The target is a DUF4166 domain-containing protein from Xanthomonadaceae.

Target sequence: MASIPVSATAIEPTVFQQVLRAPFFNLPDTLRALHSIRGRGEYAGRVTVERGTNPLARLFAAVAGLPPAMADAPLRVGFATDAKGETWRRDFGGHPMASRLKCRKGLLIERLGPVQFRFLLHTADGAIYWNVAGVRLLGLLPLPVALFGRVQCREREHAGRYEFRVEAALPLAGPVIRYEGWLLPGDAAR

Starting minibinder: SKAKKIIKLLKKIFKEYKEFLKKYEEEYGPSSSVIYEGKFKFFDKLFEDENEEKYEKIMKEILK

Predicted structure:
């Protein structure tokens, strides 16, 4: 419960507004609402997670703190903004997965444990797509980007809900994780 | 060698990580949620912009 700054009237762009700029404002209401949260916000919904079995894939998932396989499990996501970016605290059926997000030089930077991803975001047909542009381990070891060419992340509005799909696979090691589901604002998801 | 310098850096980071978590557990207790939060805070600090810039410079020098 450490103090998280709350800015009641700040007109600072959010991380996604900074990264996407003008295209952000053409997104569907559902996507814009989630990515315009200031201070604190909560969403809830459902998620299904599949995991790969290869030992290297399992090691990467463990290092990044990815959730275990689960079917139609509760998902909750807490959003908090501070001076340096956003924190997303995900709870996949009781399994925490927290990340820090920021914008740097037009890229979305997401840190999951000791792994930092750099993403290029683009929009198409009202959806947001994430493409890996860089990966660093422990803040110092750059990993070859070609290893992450099979990472696909998409966000869209579907049936009035924020819908997501994440797939990640490594060359030769195969699938690491696939998860998909949906979220609504916390009070509406009840 | 390049590898030796990288390994030394990694050992230093792991030592700092273990020391941080030990102190964090001593202050807040050894529950799984406390341990998770300690790890999150350690890496949040490790990836601050100032540290990221520092490590980028160090890695460039090592890999030159």
């Amino acid at each position: 419960m450490a103090s998280i700054p709350v800015s009641a009237t700040a007109i600072e762009p959010t991380v996604f507004q900074q990264v996407l700029r003008a295209p952000f404002f053409n997104l569907p209401d559902t996507l814009r609402a989630l990515h315009s949260i200031r201070g604190r916000g909560e969403y809830a919904g459902r998620v299904t997670v599949e995991r790969g079995t290869n030992p290297l894939a399992r090691l990467f998932a463990a290092v990044a703190g990815l959730p275990p396989a689960m079917a139609d499990a509760p998902l909750r996501v807490g959003f908090a903004t501070d001076a340096k970016g956003e924190t997303w605290r995900r709870d996949f059926g009781g399994h925490p997965m927290a990340s820090r997000l920021k914008c740097r030089k037009g890229l979305l930077i997401e840190r999951l444990g000791p792994v930092q991803f750099r993403f290029l975001l683009h929009t198409a047909d009202g959806a947001i797509y994430w493409n890996v542009a860089g990966v660093r381990l422990l803040g110092l070891l750059p990993l070859p980007v070609a290893l992450f060419g099979r990472v696909q992340c998409r966000e869209r509005e579907h049936a009035g809900r924020y819908e997501f799909r994440v797939e990640a696979a490594l060359p030769l090691a195969g699938p690491v994780i696939r998860y998909e589901g949906w979220l609504l604002p916390g009070d509406a998801a009840r | 060698s390049k590898a030796k310098k990288i390994i030394k850096l990694l050992k230093k980071i792991f030592k700092e990580y273990k020391e941080f978590l030990k102190k964090y557990e001593e202050e807040y207790g050894p529950s799984s949620s406390v341990i998770y939060e300690g790890k999150f805070k350690f890496f949040d600090k490790l990836f601050e912009d100032e540290n990221e810039e520092k490590y980028e410079k160090i890695m460039k020098e090592i890999l030159k």

All structures and effects here come from comparing computer predictions, and none is measured.

## Trial 1: Position 52

With p.Glu52Leu, predicted binding weakens relative to the template, the best design so far. In the binder's third helix, Glu52 forms salt bridges with the target's Lys102, Arg104 and Arg118. Leucine only touches target Gly139, and binder Glu56 also loses Arg118. Removing a negative charge beside this basic patch probably explains the loss.

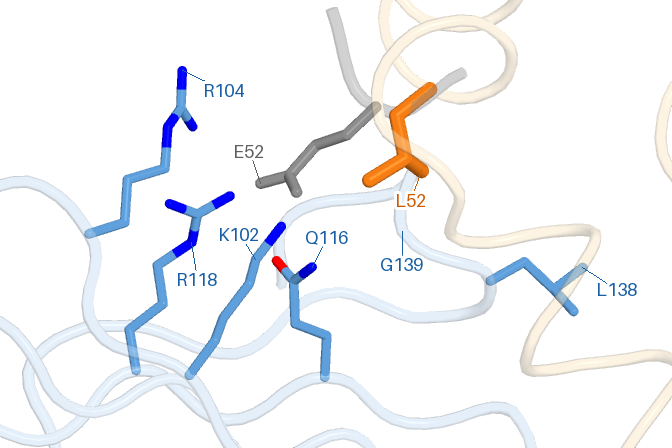
The p.Glu52Leu swap near target Lys102, Arg104 and Arg118, with the old side chain gray, the new one orange and target residues blue. Only one of the repeated predictions is pictured each time, with dashes for its possible hydrogen bonds; a bond that most other predictions lack is treated as absent in the text.

## Trial 2: Positions 36, 55, 56 and 59

With the template as the baseline, combining p.Tyr36His, p.Tyr55Asn, p.Glu56Asp and p.Met59Ile leaves predicted affinity about unchanged. His36 keeps target Pro96 but loses tyrosine's contact and backbone hydrogen bond with Ala98. Asn55 adds a hydrogen bond to target Gly139 and, like Ile59, still touches Leu140. Asp56 retains target Arg136 but not Arg118. Gains and losses may cancel.

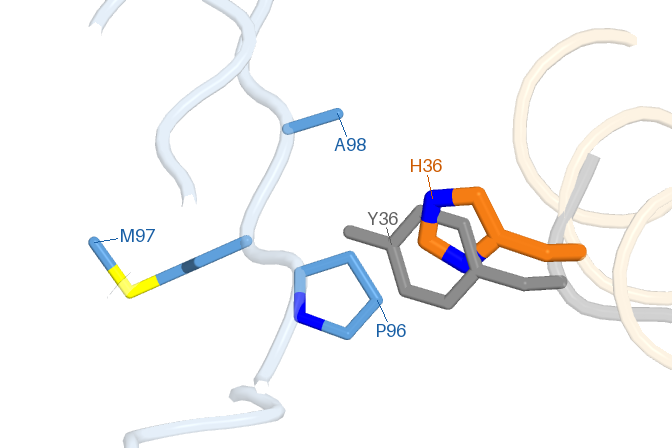
The p.Tyr36His swap beside target Pro96, Met97 and Ala98.

## Trial 3: Position 40

For the p.Phe40Tyr variant, predicted affinity stays level. In the binder's second helix, Phe40 rests against target Thr87, Ala98 and Ser99. Tyrosine adds a hydrogen bond to Thr87 but gives up Ser99, apparently an even trade.

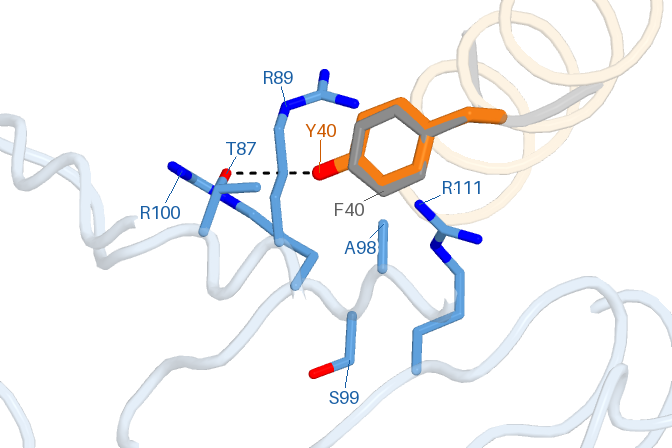
The p.Phe40Tyr swap near target Thr87, Ala98 and Ser99.

## Trial 4: Position 56

Between the template and the p.Glu56Gln variant, neither is predicted to bind better. Glutamate's salt bridges with target Arg118 and Arg136 give way to simple contact with Arg136 and a hydrogen bond to the Gly139 backbone. A neutral polar residue seems sufficient here.

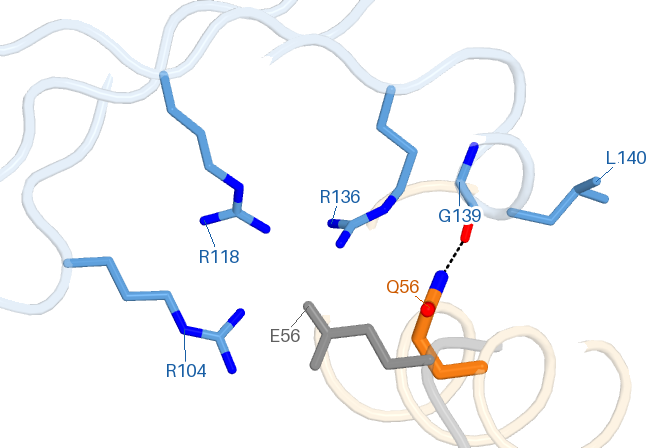
The p.Glu56Gln swap near target Arg118, Arg136 and Gly139.

## Trial 5: Positions 14, 47, 49 and 56

With p.Phe14Trp, p.Phe47Met, p.Asp49Ala and p.Glu56Arg, predicted binding weakens sharply. No reliable complex emerges, so only the old contacts offer clues. Binder Phe14 has no steady partner, but Phe47 nestles among target Arg111, Pro114, Gln116, Leu138 and Gly139, and Asp49 pairs with Lys102. Losing that ring and charge could hurt, as could putting Arg56 near target arginines.

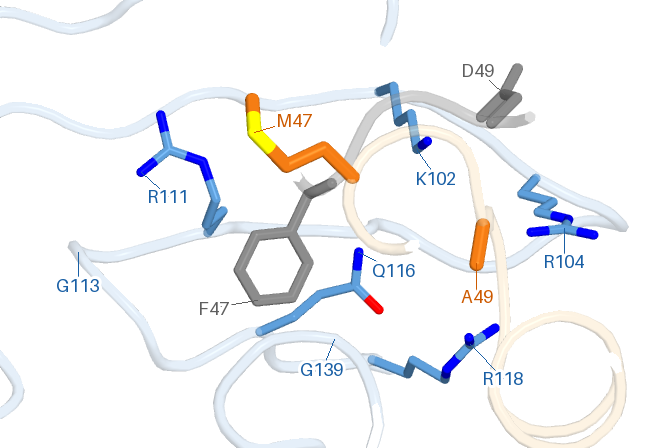
The p.Phe47Met and p.Asp49Ala swaps, overlaid on the template's pose near target Lys102, Arg111 and Gln116.

## Trial 6: Positions 17, 43, 47 and 52

Against the template, the combination of p.Tyr17Leu, p.Phe43Tyr, p.Phe47Tyr and p.Glu52Leu keeps predicted affinity at baseline. Binder position 17 stays out of steady contact, and Tyr43 keeps phenylalanine's partners. Tyr47 adds hydrogen bonds to the target backbone at Pro114, Arg136, Leu138 and Gly139, while Leu52 again forfeits its salt bridges. Since p.Glu52Leu is costly alone, another swap may be compensating.

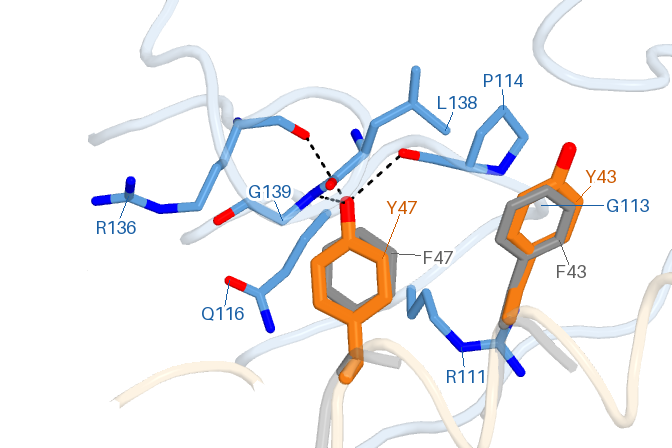
The p.Phe47Tyr and p.Phe43Tyr swaps near target Arg111, Pro114, Arg136 and Gly139.

## Trial 7: Positions 9, 37, 43 and 48

For the variant with p.Leu9Val, p.Glu37Ser, p.Phe43Tyr and p.Glu48Arg, predicted affinity falls steeply. Its placement on the target is uncertain. In the template, Leu9 just grazes target Leu140, while Glu37 and Glu48 pair with target Arg89 and Lys84. Removing one acid and reversing the other's charge plausibly suits this basic surface poorly, though neither swap is isolated.

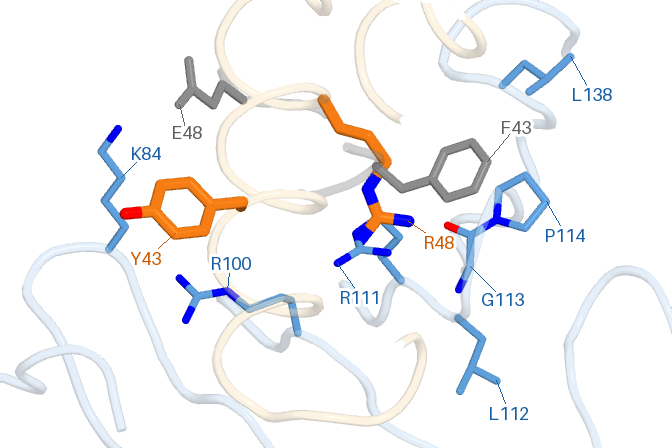
The p.Glu48Arg and p.Phe43Tyr swaps, overlaid on the template's pose near target Lys84, Arg111 and Pro114.

## Trial 8: Position 43

Of the template and the p.Phe43Tyr variant, neither has the predicted advantage. Both rings lie against target Arg111, Gly113 and Pro114, and the added hydroxyl finds no hydrogen-bond partner on the target. This swap alone is therefore unlikely to explain trial 7.

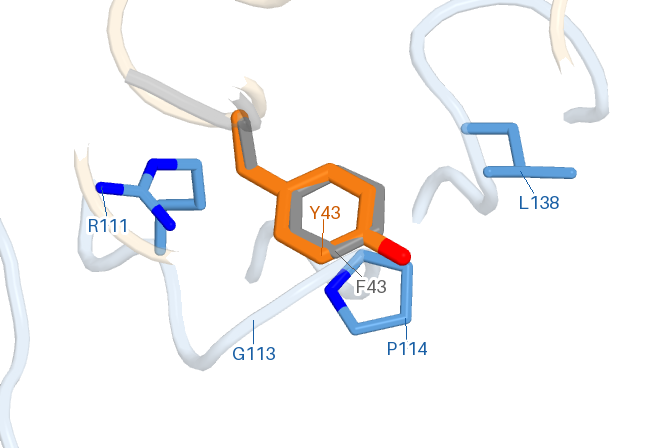
The p.Phe43Tyr swap beside target Arg111, Gly113 and Pro114.

## Trial 9: Position 47

With p.Phe47Tyr, predicted binding improves, and this variant becomes the template. The ring, in the second helix, keeps most of its neighbors, while the residue gains hydrogen bonds to the target backbone at Pro114, Arg136, Leu138 and Gly139. Its own backbone also bonds to target Lys102, and binder Ile13 reaches Leu140.

The hydroxyl probably satisfies backbone polar groups that phenylalanine can only cover. In trial 6, p.Glu52Leu may have masked this benefit, which shows why a swap is worth testing alone.

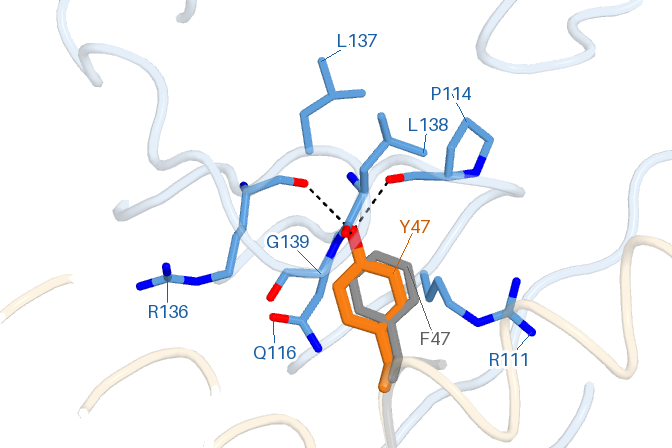
The p.Phe47Tyr swap among target Pro114, Arg136, Leu138 and Gly139.

## Trial 10: Position 58

With the new template as the baseline, p.Ile58Lys leaves predicted affinity about the same. Neither side chain at this third-helix position touches the target steadily, which probably explains why the added positive charge is tolerated.

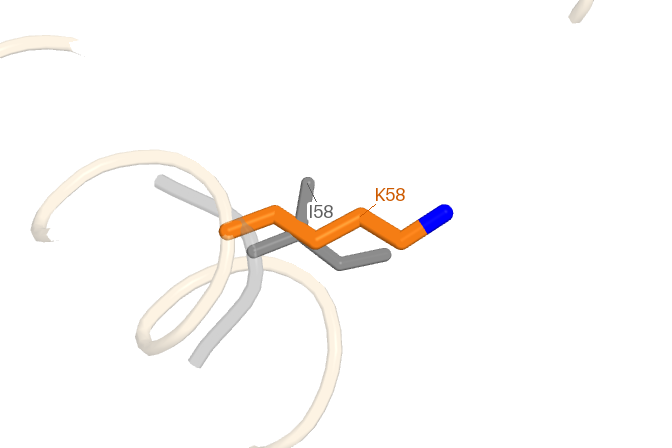
The p.Ile58Lys swap, with no target residue close enough to draw.

## Trial 11: Position 43 again

For the p.Phe43Tyr variant, now alongside Tyr47, predicted affinity stays level. Tyrosine keeps target Arg111, Gly113 and Pro114 but drops the Leu138 contact that Phe43 makes in this template. Either ring appears adequate.

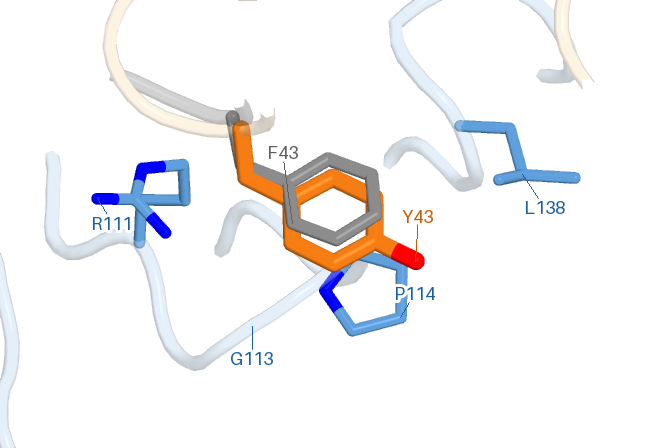
The p.Phe43Tyr swap near target Arg111, Pro114 and Leu138.

## Trial 12: Positions 9, 43, 48 and 56

Of the template and the variant with p.Leu9Ala, p.Phe43Tyr, p.Glu48Asp and p.Glu56Asp, the better predicted binder is the variant. All four swaps carry forward into the new template.

Ala9 withdraws to the edge of target Leu140, Tyr43 behaves as before, and the loop residue Asp48 loses a faint contact with target Lys102. Asp56 pairs with target Arg136, where this template's Glu56 engages Arg104 and Arg118. Elsewhere, binder Asp49 gains Arg104, Tyr47 settles against Arg136 and Ile58 reaches Leu140, although Asp44 loses Arg111. The shorter side chains may allow a better fit, but no single swap can be credited.

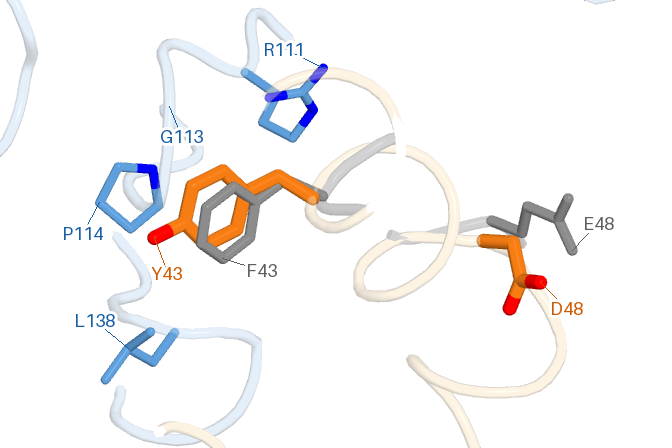
The p.Phe43Tyr and p.Glu48Asp swaps, with target Arg111, Gly113, Pro114 and Leu138.

## Trial 13: Position 49

With p.Asp49Trp, predicted binding weakens greatly. At the start of the third helix, Asp49 forms salt bridges with target Lys102 and Arg104. Tryptophan touches both but cannot balance their charge, and binder Leu10, Leu46 and Tyr47 each lose contact elsewhere. The site seems to favor a small acid over a bulky ring.

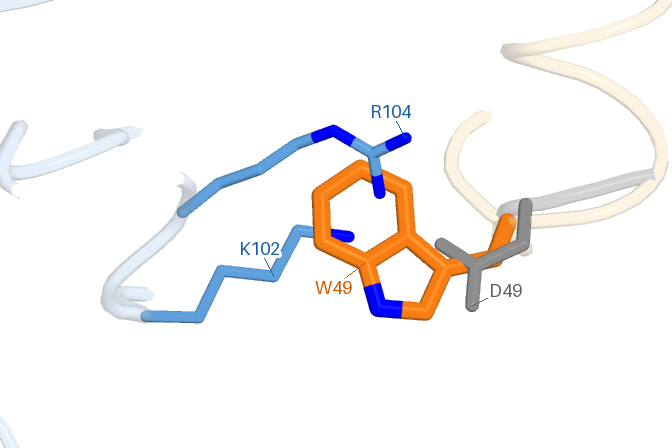
The p.Asp49Trp swap beside target Lys102 and Arg104.

## Trial 14: Positions 43, 46, 52 and 59

Relative to the template, combining p.Tyr43Phe, p.Leu46Phe, p.Glu52Asp and p.Met59Tyr lowers predicted affinity substantially. Phe43 regains target Leu138, while Phe46 loses Gly139 and makes a backbone hydrogen bond to Gln116. Asp52 trades the salt bridge to target Arg104 for one to Arg136, and Tyr59 loses Leu140. Binder Tyr47, though unchanged, loses its hydrogen bonds to Pro114 and Arg136. Added bulk may be displacing it, but the swaps cannot be separated.

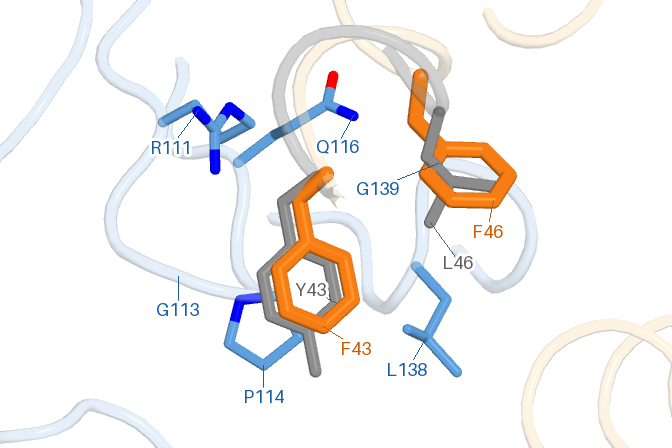
The p.Tyr43Phe and p.Leu46Phe swaps near target Pro114, Gln116 and Leu138.

## Trial 15: Positions 10, 37, 40 and 46

For the variant with p.Leu10Glu, p.Glu37Ser, p.Phe40Met and p.Leu46Tyr, predicted affinity drops sharply. The prediction settles on no dependable binding mode. In the template's first helix, Leu10 meets target Leu138, Leu140 and Leu141, an oily patch likely to disfavor glutamate. The other swaps remove the salt bridge to target Arg89, take away the ring over Ala98 and add bulk beside Leu138. Any could contribute.

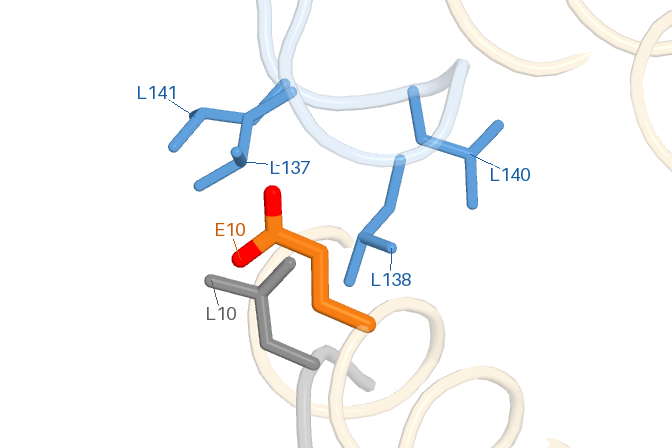
The p.Leu10Glu swap near target Leu137, Leu138, Leu140 and Leu141.

## Trial 16: Positions 10, 37, 43 and 55

Between the template and the variant with p.Leu10Asn, p.Glu37Arg, p.Tyr43Leu and p.Tyr55Lys, the template is by far the better predicted binder. The variant cannot be placed with confidence. It puts a polar residue where Leu10 meets the target's leucines, and a like charge where Glu37 meets target Arg89. It also removes the rings against target Pro114 and Leu140. Several mismatches may add up.

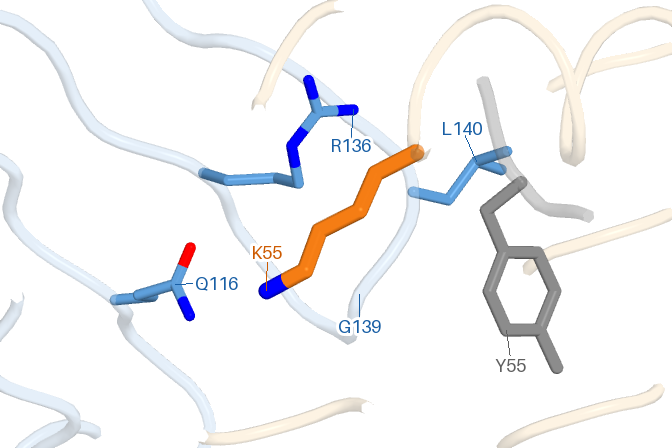
The p.Tyr55Lys swap, overlaid on the template's pose near target Arg136, Gly139 and Leu140.

## Trial 17: Positions 13, 40, 43 and 56

With p.Ile13Val, p.Phe40Tyr, p.Tyr43Arg and p.Asp56Leu, predicted binding weakens markedly. The new contacts cannot be read reliably. Valine shortens a side chain that meets target Leu138 and Leu140, Arg43 may repel target Arg111, and Leu56 cannot form a salt bridge with Arg136. Since p.Phe40Tyr is tolerated alone in the starting design, it is the least likely cause.

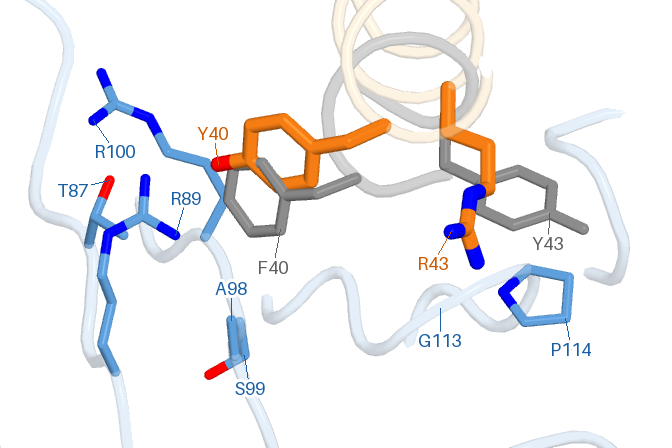
The p.Phe40Tyr and p.Tyr43Arg swaps near target Thr87, Ala98, Gly113 and Pro114.

## What the predictions favor

The best design is the template from trial 12, carrying p.Leu9Ala, p.Phe43Tyr, p.Phe47Tyr, p.Glu48Asp and p.Glu56Asp. Its interface is modelled with confidence, and it is predicted to bind far better than the start.

Final minibinder: SKAKKIIKALKKIFKEYKEFLKKYEEEYGPSSSVIYEGKFKFYDKLYDDENEEKYDKIMKEILK

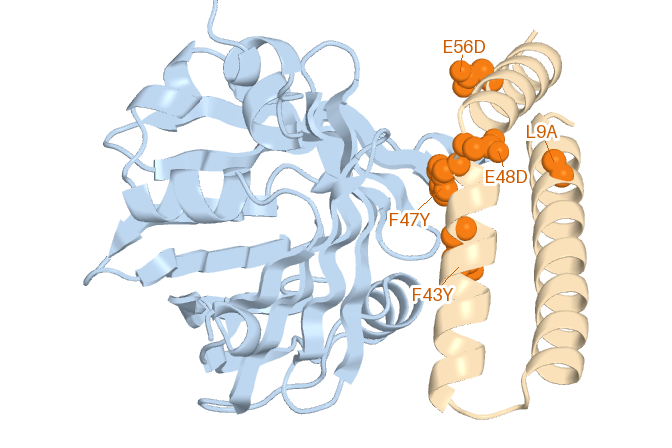
The final complex, with the target pale blue, the binder pale orange and side chains that differ from the start as orange spheres.

The predictions favor tyrosine at binder position 47, where it combines ring contacts with hydrogen bonds to the target backbone. Positions 40 and 43 accept phenylalanine or tyrosine, against target Ala98 and Pro114 respectively, while Tyr36 covers Pro96. Hydrophobic side chains at binder positions 10, 13, 46, 55, 58 and 59 surround the target stretch from Leu138 to Pro142, though their individual importance is unresolved.

Acids are favored at binder positions 49 and 52, facing target Lys102 and Arg104, and probably at 37, facing Arg89. Position 56, near target Arg136, accommodates an acid or glutamine.

The clearest swaps to avoid are those that replace the acid at 49 or 52 with a hydrophobic residue. Evidence from combined swaps also cautions against positive charges facing the target's basic residues, polar residues at position 10 and large rings at position 46.